Scientist: The target is a four-helix bundle protein: MAYQDLAERLEDFAAEIIKLYAVMPKSYAGQYLAQQLIRSACSSALNYGEALGAGTKKDRINKLRISLKELRESLRNLNIQKKADLINMSDCERLVKENDELIRIVVTLIKNSDGE

The starting design is a 75-residue minibinder: MPSEMDRRVAEVVKAEFAAVGLDVREDDMAMARADDTYYLQFTVRRPDGSTYSPGVSVVVDADGEPRLRSPPRVR

This is the structural model for those sequences.
Amino acid sequence: MAYQDLAERLEDFAAEIIKLYAVMPKSYAGQYLAQQLIRSACSSALNYGEALGAGTKKDRINKLRISLKELRESLRNLNIQKKADLINMSDCERLVKENDELIRIVVTLIKNSDGE
Amino acid sequence: MPSEMDRRVAEVVKAEFAAVGLDVREDDMAMARADDTYYLQFTVRRPDGSTYSPGVSVVVDADGEPRLRSPPRVR
């Protein structure tokens, strides 16, 4: 059963990306984008985890913003790979859908935390 | 304007945390809904006045009842 809390959901997203690259692409461009995608997805999950431990609302929001930035980077990465035919269409659509939903959730948490 | 379900979710969280001595600051509660799940972050105040910021999820079941997925833990 898939975990439902956001921290676990972000970890699962990063893990899915790591598993996708159990065999690295042969091309330089494929390898470059795979490495960057793993980095951004992992960084998003880790920064969200830092938000859970934040001692102030300001620190919490700052960590959420970093997590969001990394999710947006991973979404752009996936879209570049799609345009360059570097990723299986089925995998890309599944990951983009999840990436987009994660962005929407984090944006909403930031906006509701700000109260502005 | 918050939906009725939004208010019910907030009340469930407040009640569960109050039951273990933790005061949820409602003006600091953020929630985001995706499908049947609410993701919340907020500040709680311990009896000694110190605070921390948990993140929790509330699942709305098939009968429309919101349920905190994991009980709060007092630390």

How does it sit?

Colleague: It lays its first two strands against the target's helices. On strand 1, binder Ala30, Ala32 and Ala34 cover a stretch of target comprising Ile105, Thr108, Leu109, Asn112 and Ser113. On strand 2, binder Tyr39 rests against target Asp5, Leu6 and Ile105 and hydrogen-bonds to Arg9, while binder Gln41 and Thr43 meet target Arg60. All structures and binding changes here are computed, and none has been checked by measurement.

Scientist: What does the binder mutant p.Met31His + p.Ala32Thr do? Met31 hydrogen-bonds through the backbone to target Asn112, and Ala32 lies against Ile105, Thr108 and Leu109.

Colleague: It gives a predicted loss, so the starting design remains the template, our best so far. The mutant cannot be placed reliably. Threonine may crowd a spot that fits alanine, but the two mutations cannot be judged separately.

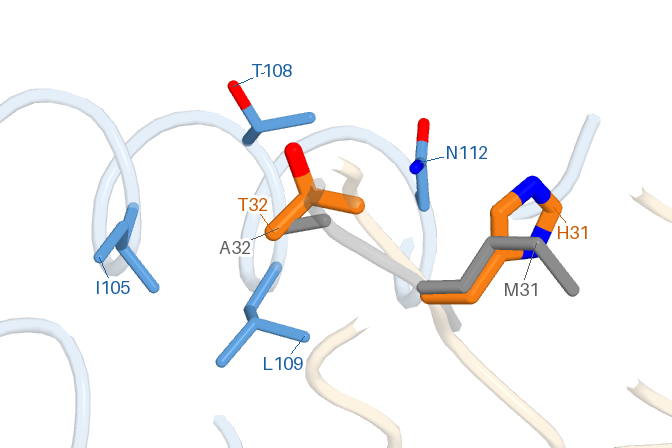
The p.Met31His + p.Ala32Thr sites near target Ile105, Thr108, Leu109 and Asn112, with old side chains gray, new ones orange and target residues blue. In every panel, a dashed line is a polar contact in that particular model; the text counts only contacts that most of the models share.

Scientist: And p.Ser57Glu? This strand 4 serine only grazes target Gln4 and Asp5.

Colleague: Computed binding goes down, and the binder's position becomes uncertain. A longer, negatively charged side chain plausibly sits badly beside the target's acidic Asp5.

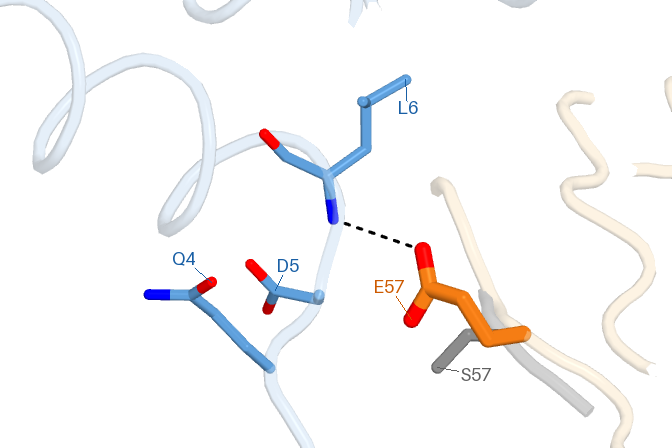
The p.Ser57Glu site with target Gln4, Asp5 and Leu6.

Scientist: What about p.Glu26Leu, in a loop with no lasting target contact?

Colleague: Predicted binding is about the same, and the template stays. Leucine makes no lasting contact either, so its hydrophobic surface apparently has nothing on the target to cover.

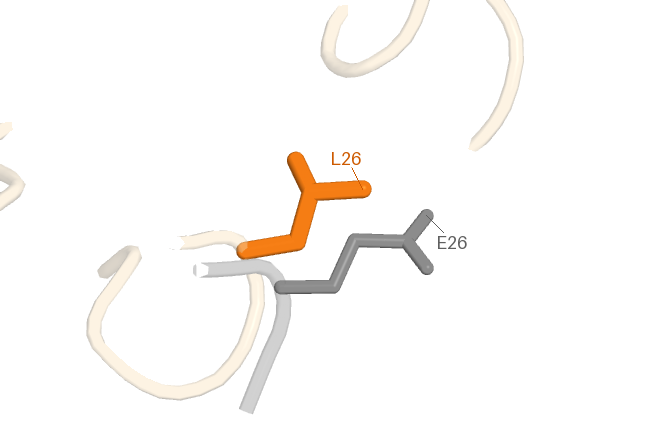
The p.Glu26Leu site, with no target residue near enough to draw.

Scientist: Take p.Met31Arg + p.Phe42Trp + p.Arg69Gln. Met31 has its backbone bond to target Asn112, Phe42 brushes Arg60, and the loop residue Arg69 leans on Tyr3 and Gln4.

Colleague: That is a poorer predicted binder. With no dependable model of the complex and changes in separate regions, the cause stays open.

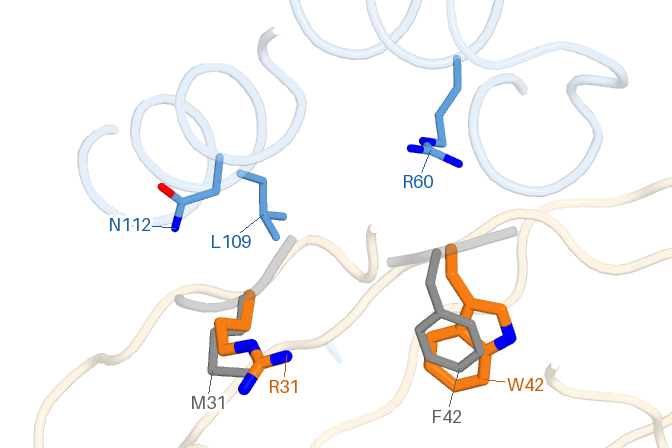
The p.Met31Arg and p.Phe42Trp sites with target Arg60, Leu109 and Asn112.

Scientist: How does p.Asp28Glu fare? That loop aspartate touches target Lys57 and forms a salt bridge with Arg60.

Colleague: Computed binding is essentially unchanged, so Asp28 stays. Glutamate trades those contacts for a backbone hydrogen bond with Arg60, which suggests this particular salt bridge is dispensable.

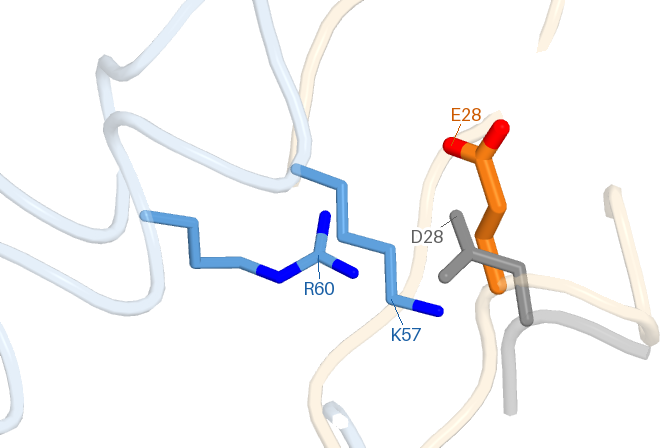
The p.Asp28Glu site with target Lys57 and Arg60.

Scientist: What of p.Gln41Ile, on strand 2, where glutamine lies against target Arg60?

Colleague: It brings a large predicted gain and becomes the template. Isoleucine keeps the Arg60 contact and adds target Ala51 and Leu52. A hydrocarbon side chain probably suits these nonpolar neighbours better than an amide, which is costly to bury without hydrogen-bond partners. Its branching at the beta carbon also favors a strand.

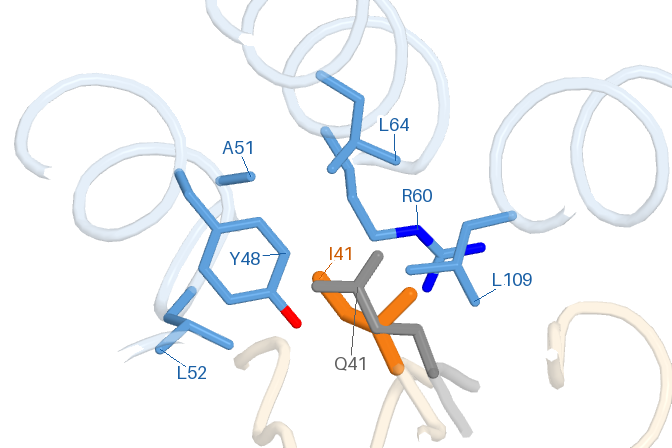
The p.Gln41Ile site among target Tyr48, Ala51, Leu52, Arg60, Leu64 and Leu109.

Scientist: Then p.Leu40Arg + p.Ile41Val + p.Thr43Gln, all on that strand? Leu40 has no regular target contact, Ile41 has those you just named, and Thr43 hydrogen-bonds to target Arg60.

Colleague: This mutant is expected to be a much weaker binder, and its placement is unreliable. Valine may be too short to fill isoleucine's space, though a new charge at 40 or a longer side chain at 43 could matter as much.

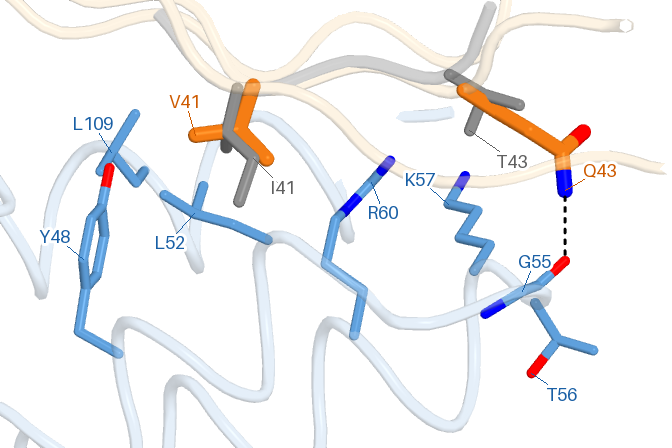
The p.Ile41Val and p.Thr43Gln sites with target Tyr48, Leu52, Lys57, Arg60 and Leu109.

Scientist: Consider p.Ala30Val + p.Asp35Arg + p.Val56Leu. Ala30 meets target Leu109, Asn112 and Ser113. Asp35, in a loop, sits near the similarly charged Glu101. Val56, on strand 4, has no consistent target contact.

Colleague: It is predicted to bind more tightly, and all three mutations enter the template. Val30 keeps the same partners, Arg35 forms a salt bridge with Glu101 despite lying near target Arg9, and Leu56 skims Gln4 and Asp5. Binder Ala34 now reaches Glu101, and Ile41 gains Tyr48 and Leu64 while leaving Ala51. Binder Asp28 loses target Lys57, and Thr43 loses its bond to Arg60. Turning repulsion into attraction and filling more space at 30 are both plausible reasons, but neither is isolated.

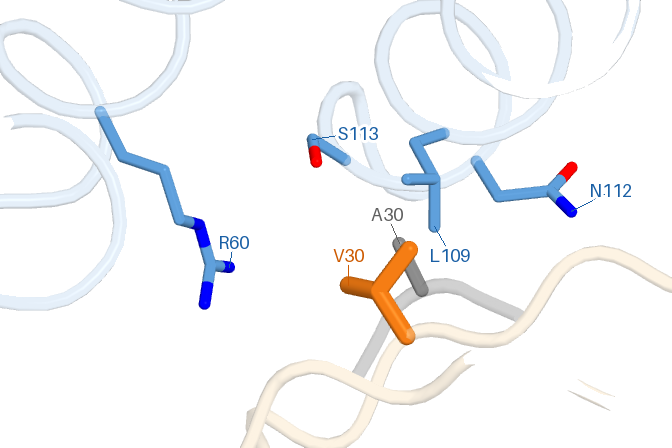
The p.Ala30Val site with target Arg60, Leu109, Asn112 and Ser113.

Scientist: What happens with p.Arg35Lys + p.Ser57His? Arg35 pairs with target Glu101, and in this template Ser57 hydrogen-bonds to the backbone of Tyr3 and Gln4.

Colleague: Computed binding drops sharply. Lys35 holds no stable target contact, His57 rests on Asp5 without serine's bonds, and binder Ala34 loses Glu101. Lysine keeps the charge but lacks arginine's broad hydrogen-bonding head, while histidine may be too bulky. Either could be responsible.

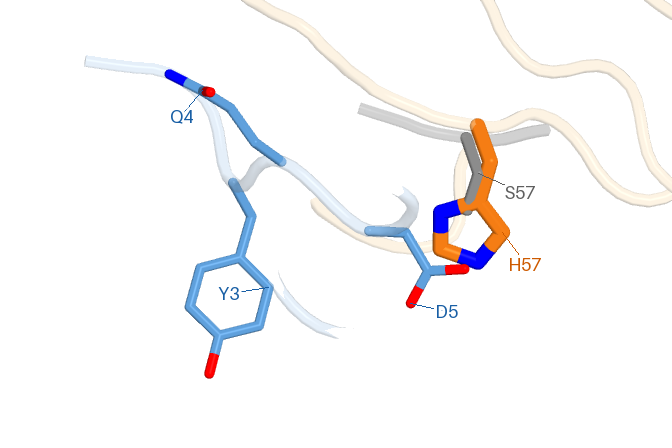
The p.Ser57His site with target Tyr3, Gln4 and Asp5.

Scientist: And p.Val30Ile alone, where valine sits against target Leu109, Asn112 and Ser113?

Colleague: The result is a predicted loss. Isoleucine touches the same residues, so the contacts don't explain it. Perhaps there is little room beyond valine.

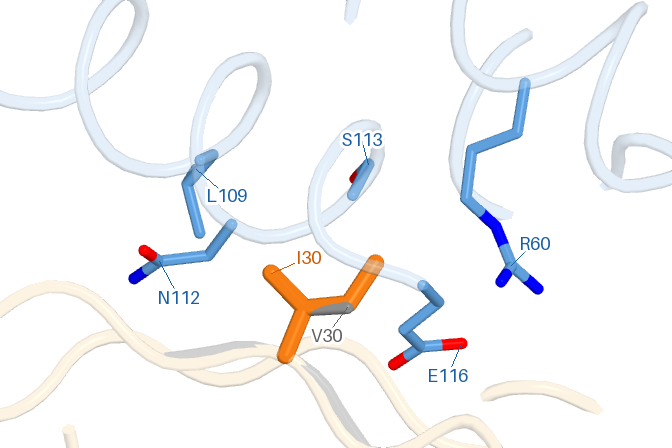
The p.Val30Ile site with target Arg60, Leu109, Asn112, Ser113 and Glu116.

Scientist: How about p.Phe42Ile + p.Ser53Val? Phe42 now has no persistent target contact, and Ser53, in a loop, hydrogen-bonds to the backbone of target Leu52.

Colleague: This is a better predicted binder, and the template takes both mutations. Val53 nestles against Leu52, Ile42 stays clear of the target, and binder Ser57 loses its bond to Tyr3. Covering an exposed leucine may be worth more than a surface hydrogen bond that competes with water, although Ile42 could contribute through the binder's own fold.

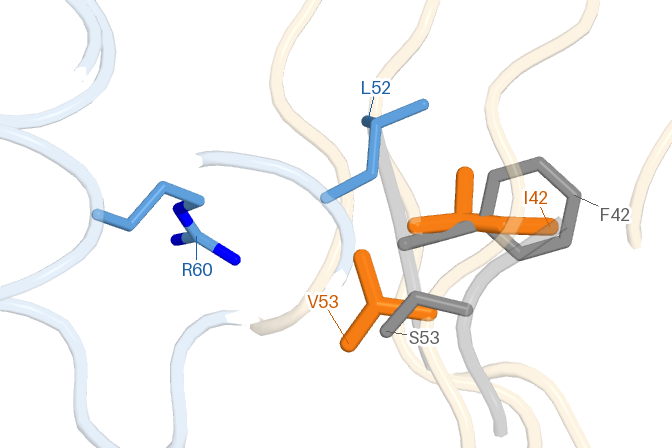
The p.Phe42Ile + p.Ser53Val sites with target Leu52 and Arg60.

Scientist: What does p.Ser57Ala do, given that serine still bonds to the backbone of target Gln4?

Colleague: It makes no real difference to predicted binding, so serine is kept. Alanine only lightly touches target Tyr3, Gln4 and Asp5. Set beside the glutamate and histidine mutants, this suggests that being small matters more here than the hydroxyl.

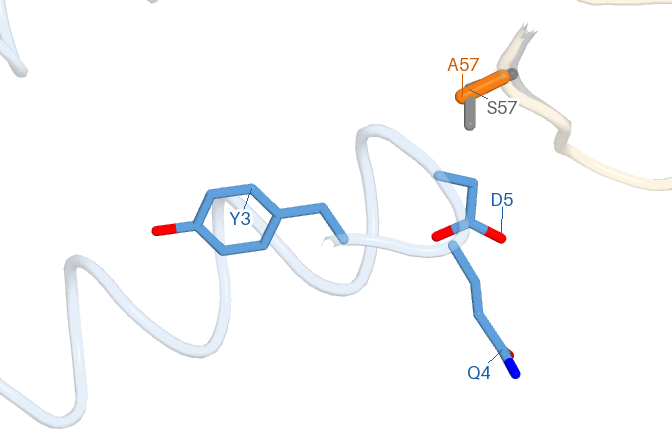
The p.Ser57Ala site with target Tyr3, Gln4 and Asp5.

Scientist: And p.Ala32Glu + p.Arg69Ile? Ala32 faces target Ile105, Thr108 and Leu109, while Arg69 now just brushes Ala2, Tyr3 and Gln4.

Colleague: There is a large predicted loss, with no trustworthy placement of the binder. Pushing a charged group into a snug, mostly nonpolar site is the likelier cause, but the mutation at 69 cannot be excluded.

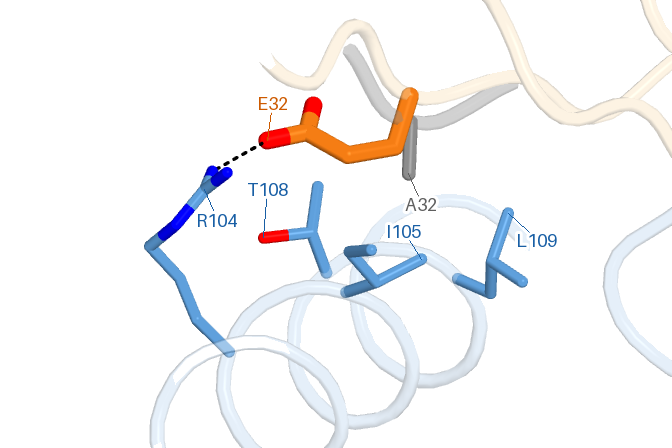
The p.Ala32Glu site with target Arg104, Ile105, Thr108 and Leu109.

Scientist: What about p.Ile41Leu? Isoleucine sits among target Tyr48, Leu52, Arg60 and Leu64.

Colleague: The mutant is predicted to bind far more weakly. Leucine keeps Leu64 and picks up Leu109, but loses Tyr48, Leu52 and Arg60. These side chains are isomers, so shape is the probable explanation: moving the branch one carbon outward directs the bulk to a different part of the pocket.

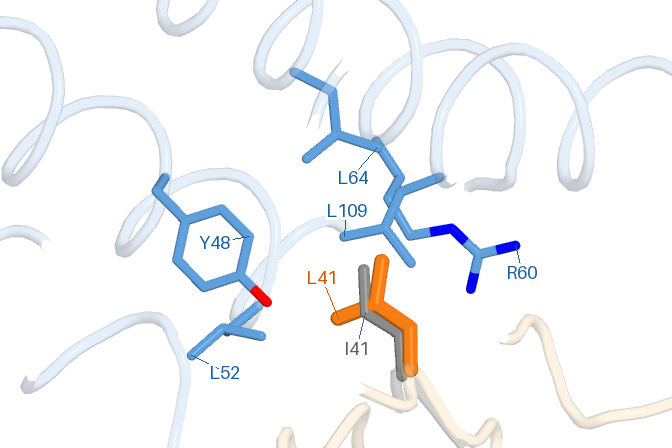
The p.Ile41Leu site among target Tyr48, Leu52, Arg60, Leu64 and Leu109.

Scientist: Take p.Val53Leu + p.Ser57Val + p.Val59Gly. Val53 covers target Leu52, Ser57 bonds to the Gln4 backbone, and Val59, on strand 4, has no lasting target contact.

Colleague: It is a much poorer predicted binder. Leu53 touches Leu52 and Arg60, Val57 presses on Tyr3 and Asp5, and Gly59 grazes Tyr3. Valine may crowd position 57 and glycine may loosen the strand, but their shares are unknown.

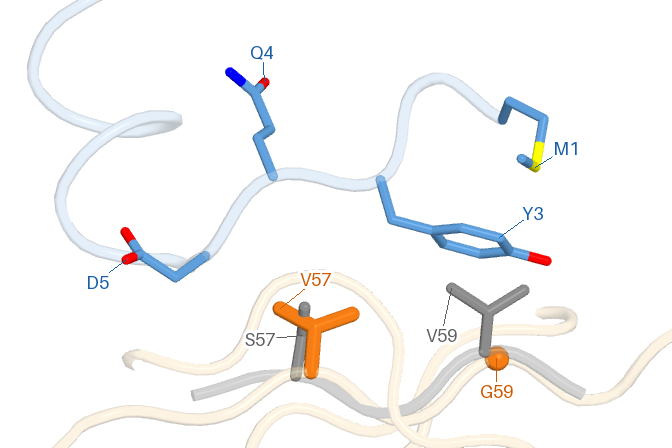
The p.Ser57Val and p.Val59Gly sites with target Met1, Tyr3, Gln4 and Asp5.

Scientist: How does p.Val30Ala + p.Ala32Gly + p.Ile41Met turn out? Val30 and Ala32 lie along the target helix bearing Leu109, and Ile41 contacts Tyr48, Leu52, Arg60 and Leu64.

Colleague: Computed binding goes down steeply. Ala30 retains only Ser113, and Gly32 hardly reaches its partners. Met41 keeps isoleucine's neighbours and adds Ala51 and Leu109. Binder Asp28 gains a salt bridge and backbone bond with Arg60, and Arg33 a backbone bond with Thr108, but Val53 loses Leu52 and Ser57 loses its Gln4 bond. The new contacts seemingly cannot offset the looser fit of strand 1, though flexible methionine may carry its own cost.

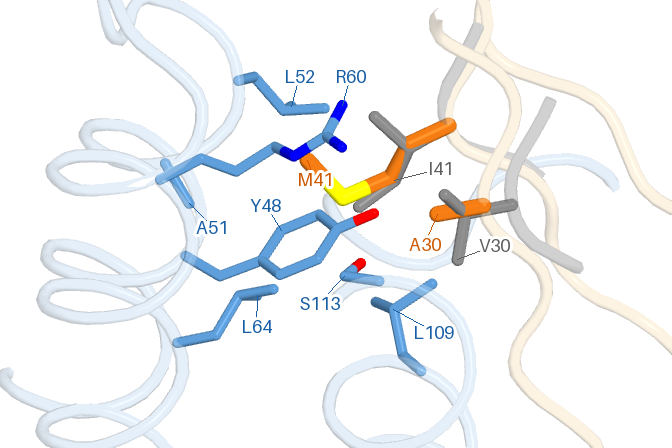
The p.Val30Ala and p.Ile41Met sites with target Tyr48, Leu52, Arg60, Leu64, Leu109 and Ser113.

Scientist: And p.Arg35His + p.Gly55Val? Arg35 has its salt bridge with target Glu101, and Gly55, on strand 4, skims Asp5 and Leu52.

Colleague: Expect a far weaker binder. His35 makes only a hydrogen bond to Glu101, and Val55 rests on Asp5. Binder Ala34 loses Glu101, Ile41 loses Tyr48, and Ser57 loses its Gln4 bond. Mostly uncharged histidine may hold Glu101 poorly, or valine may wedge the surfaces apart.

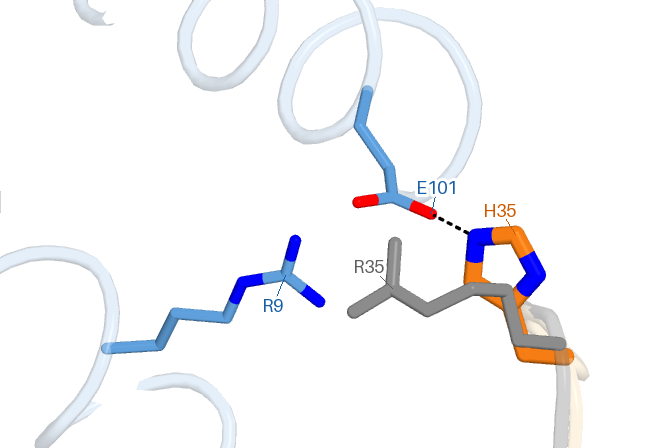
The p.Arg35His site with target Arg9 and Glu101.

Scientist: Which design comes out best overall?

Colleague: The template carrying p.Ala30Val + p.Asp35Arg + p.Gln41Ile + p.Phe42Ile + p.Ser53Val + p.Val56Leu. It is predicted to bind far more tightly than the start, and its interface is modelled with confidence.

Its sequence is: MPSEMDRRVAEVVKAEFAAVGLDVREDDMVMARARDTYYLIITVRRPDGSTYVPGLSVVVDADGEPRLRSPPRVR

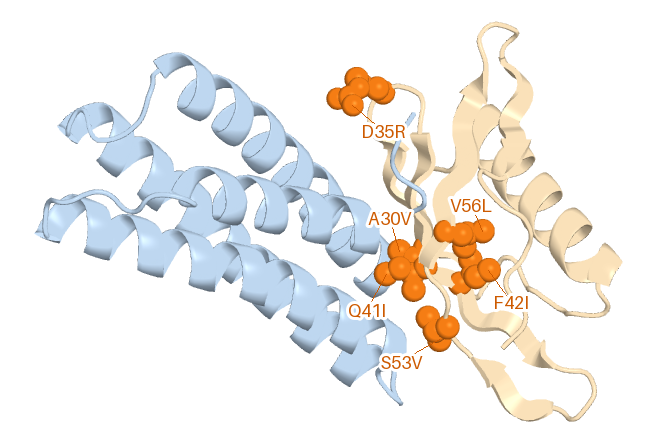
The whole final complex, with the target pale blue, the binder pale orange and side chains that differ from the start as orange spheres.

Scientist: So what does this target want from a binder?

Colleague: The predictions most clearly favor isoleucine at binder position 41, among target Tyr48, Leu52, Arg60 and Leu64. Along strand 1 they favor compact nonpolar side chains: valine at 30 against Leu109, and alanine at 32 and 34 against Ile105. Met31's backbone bond to Asn112 and Tyr39's contacts around Leu6, Arg9 and Ile105 persist from the start. Position 57 appears to need something small, serine or alanine, beside target Gln4 and Asp5. Arginine at 35 opposite Glu101 and valine at 53 against Leu52 also look favorable, though each arrived with other mutations.

The predictions argue against leucine or glutamine at 41, isoleucine at 30 and glutamate at 57. On evidence from combined mutants only, they also discourage replacing Ala32 or Arg35 and adding bulk at 55. They favor side chains shaped to each site over those that are simply bigger or touch more of the target.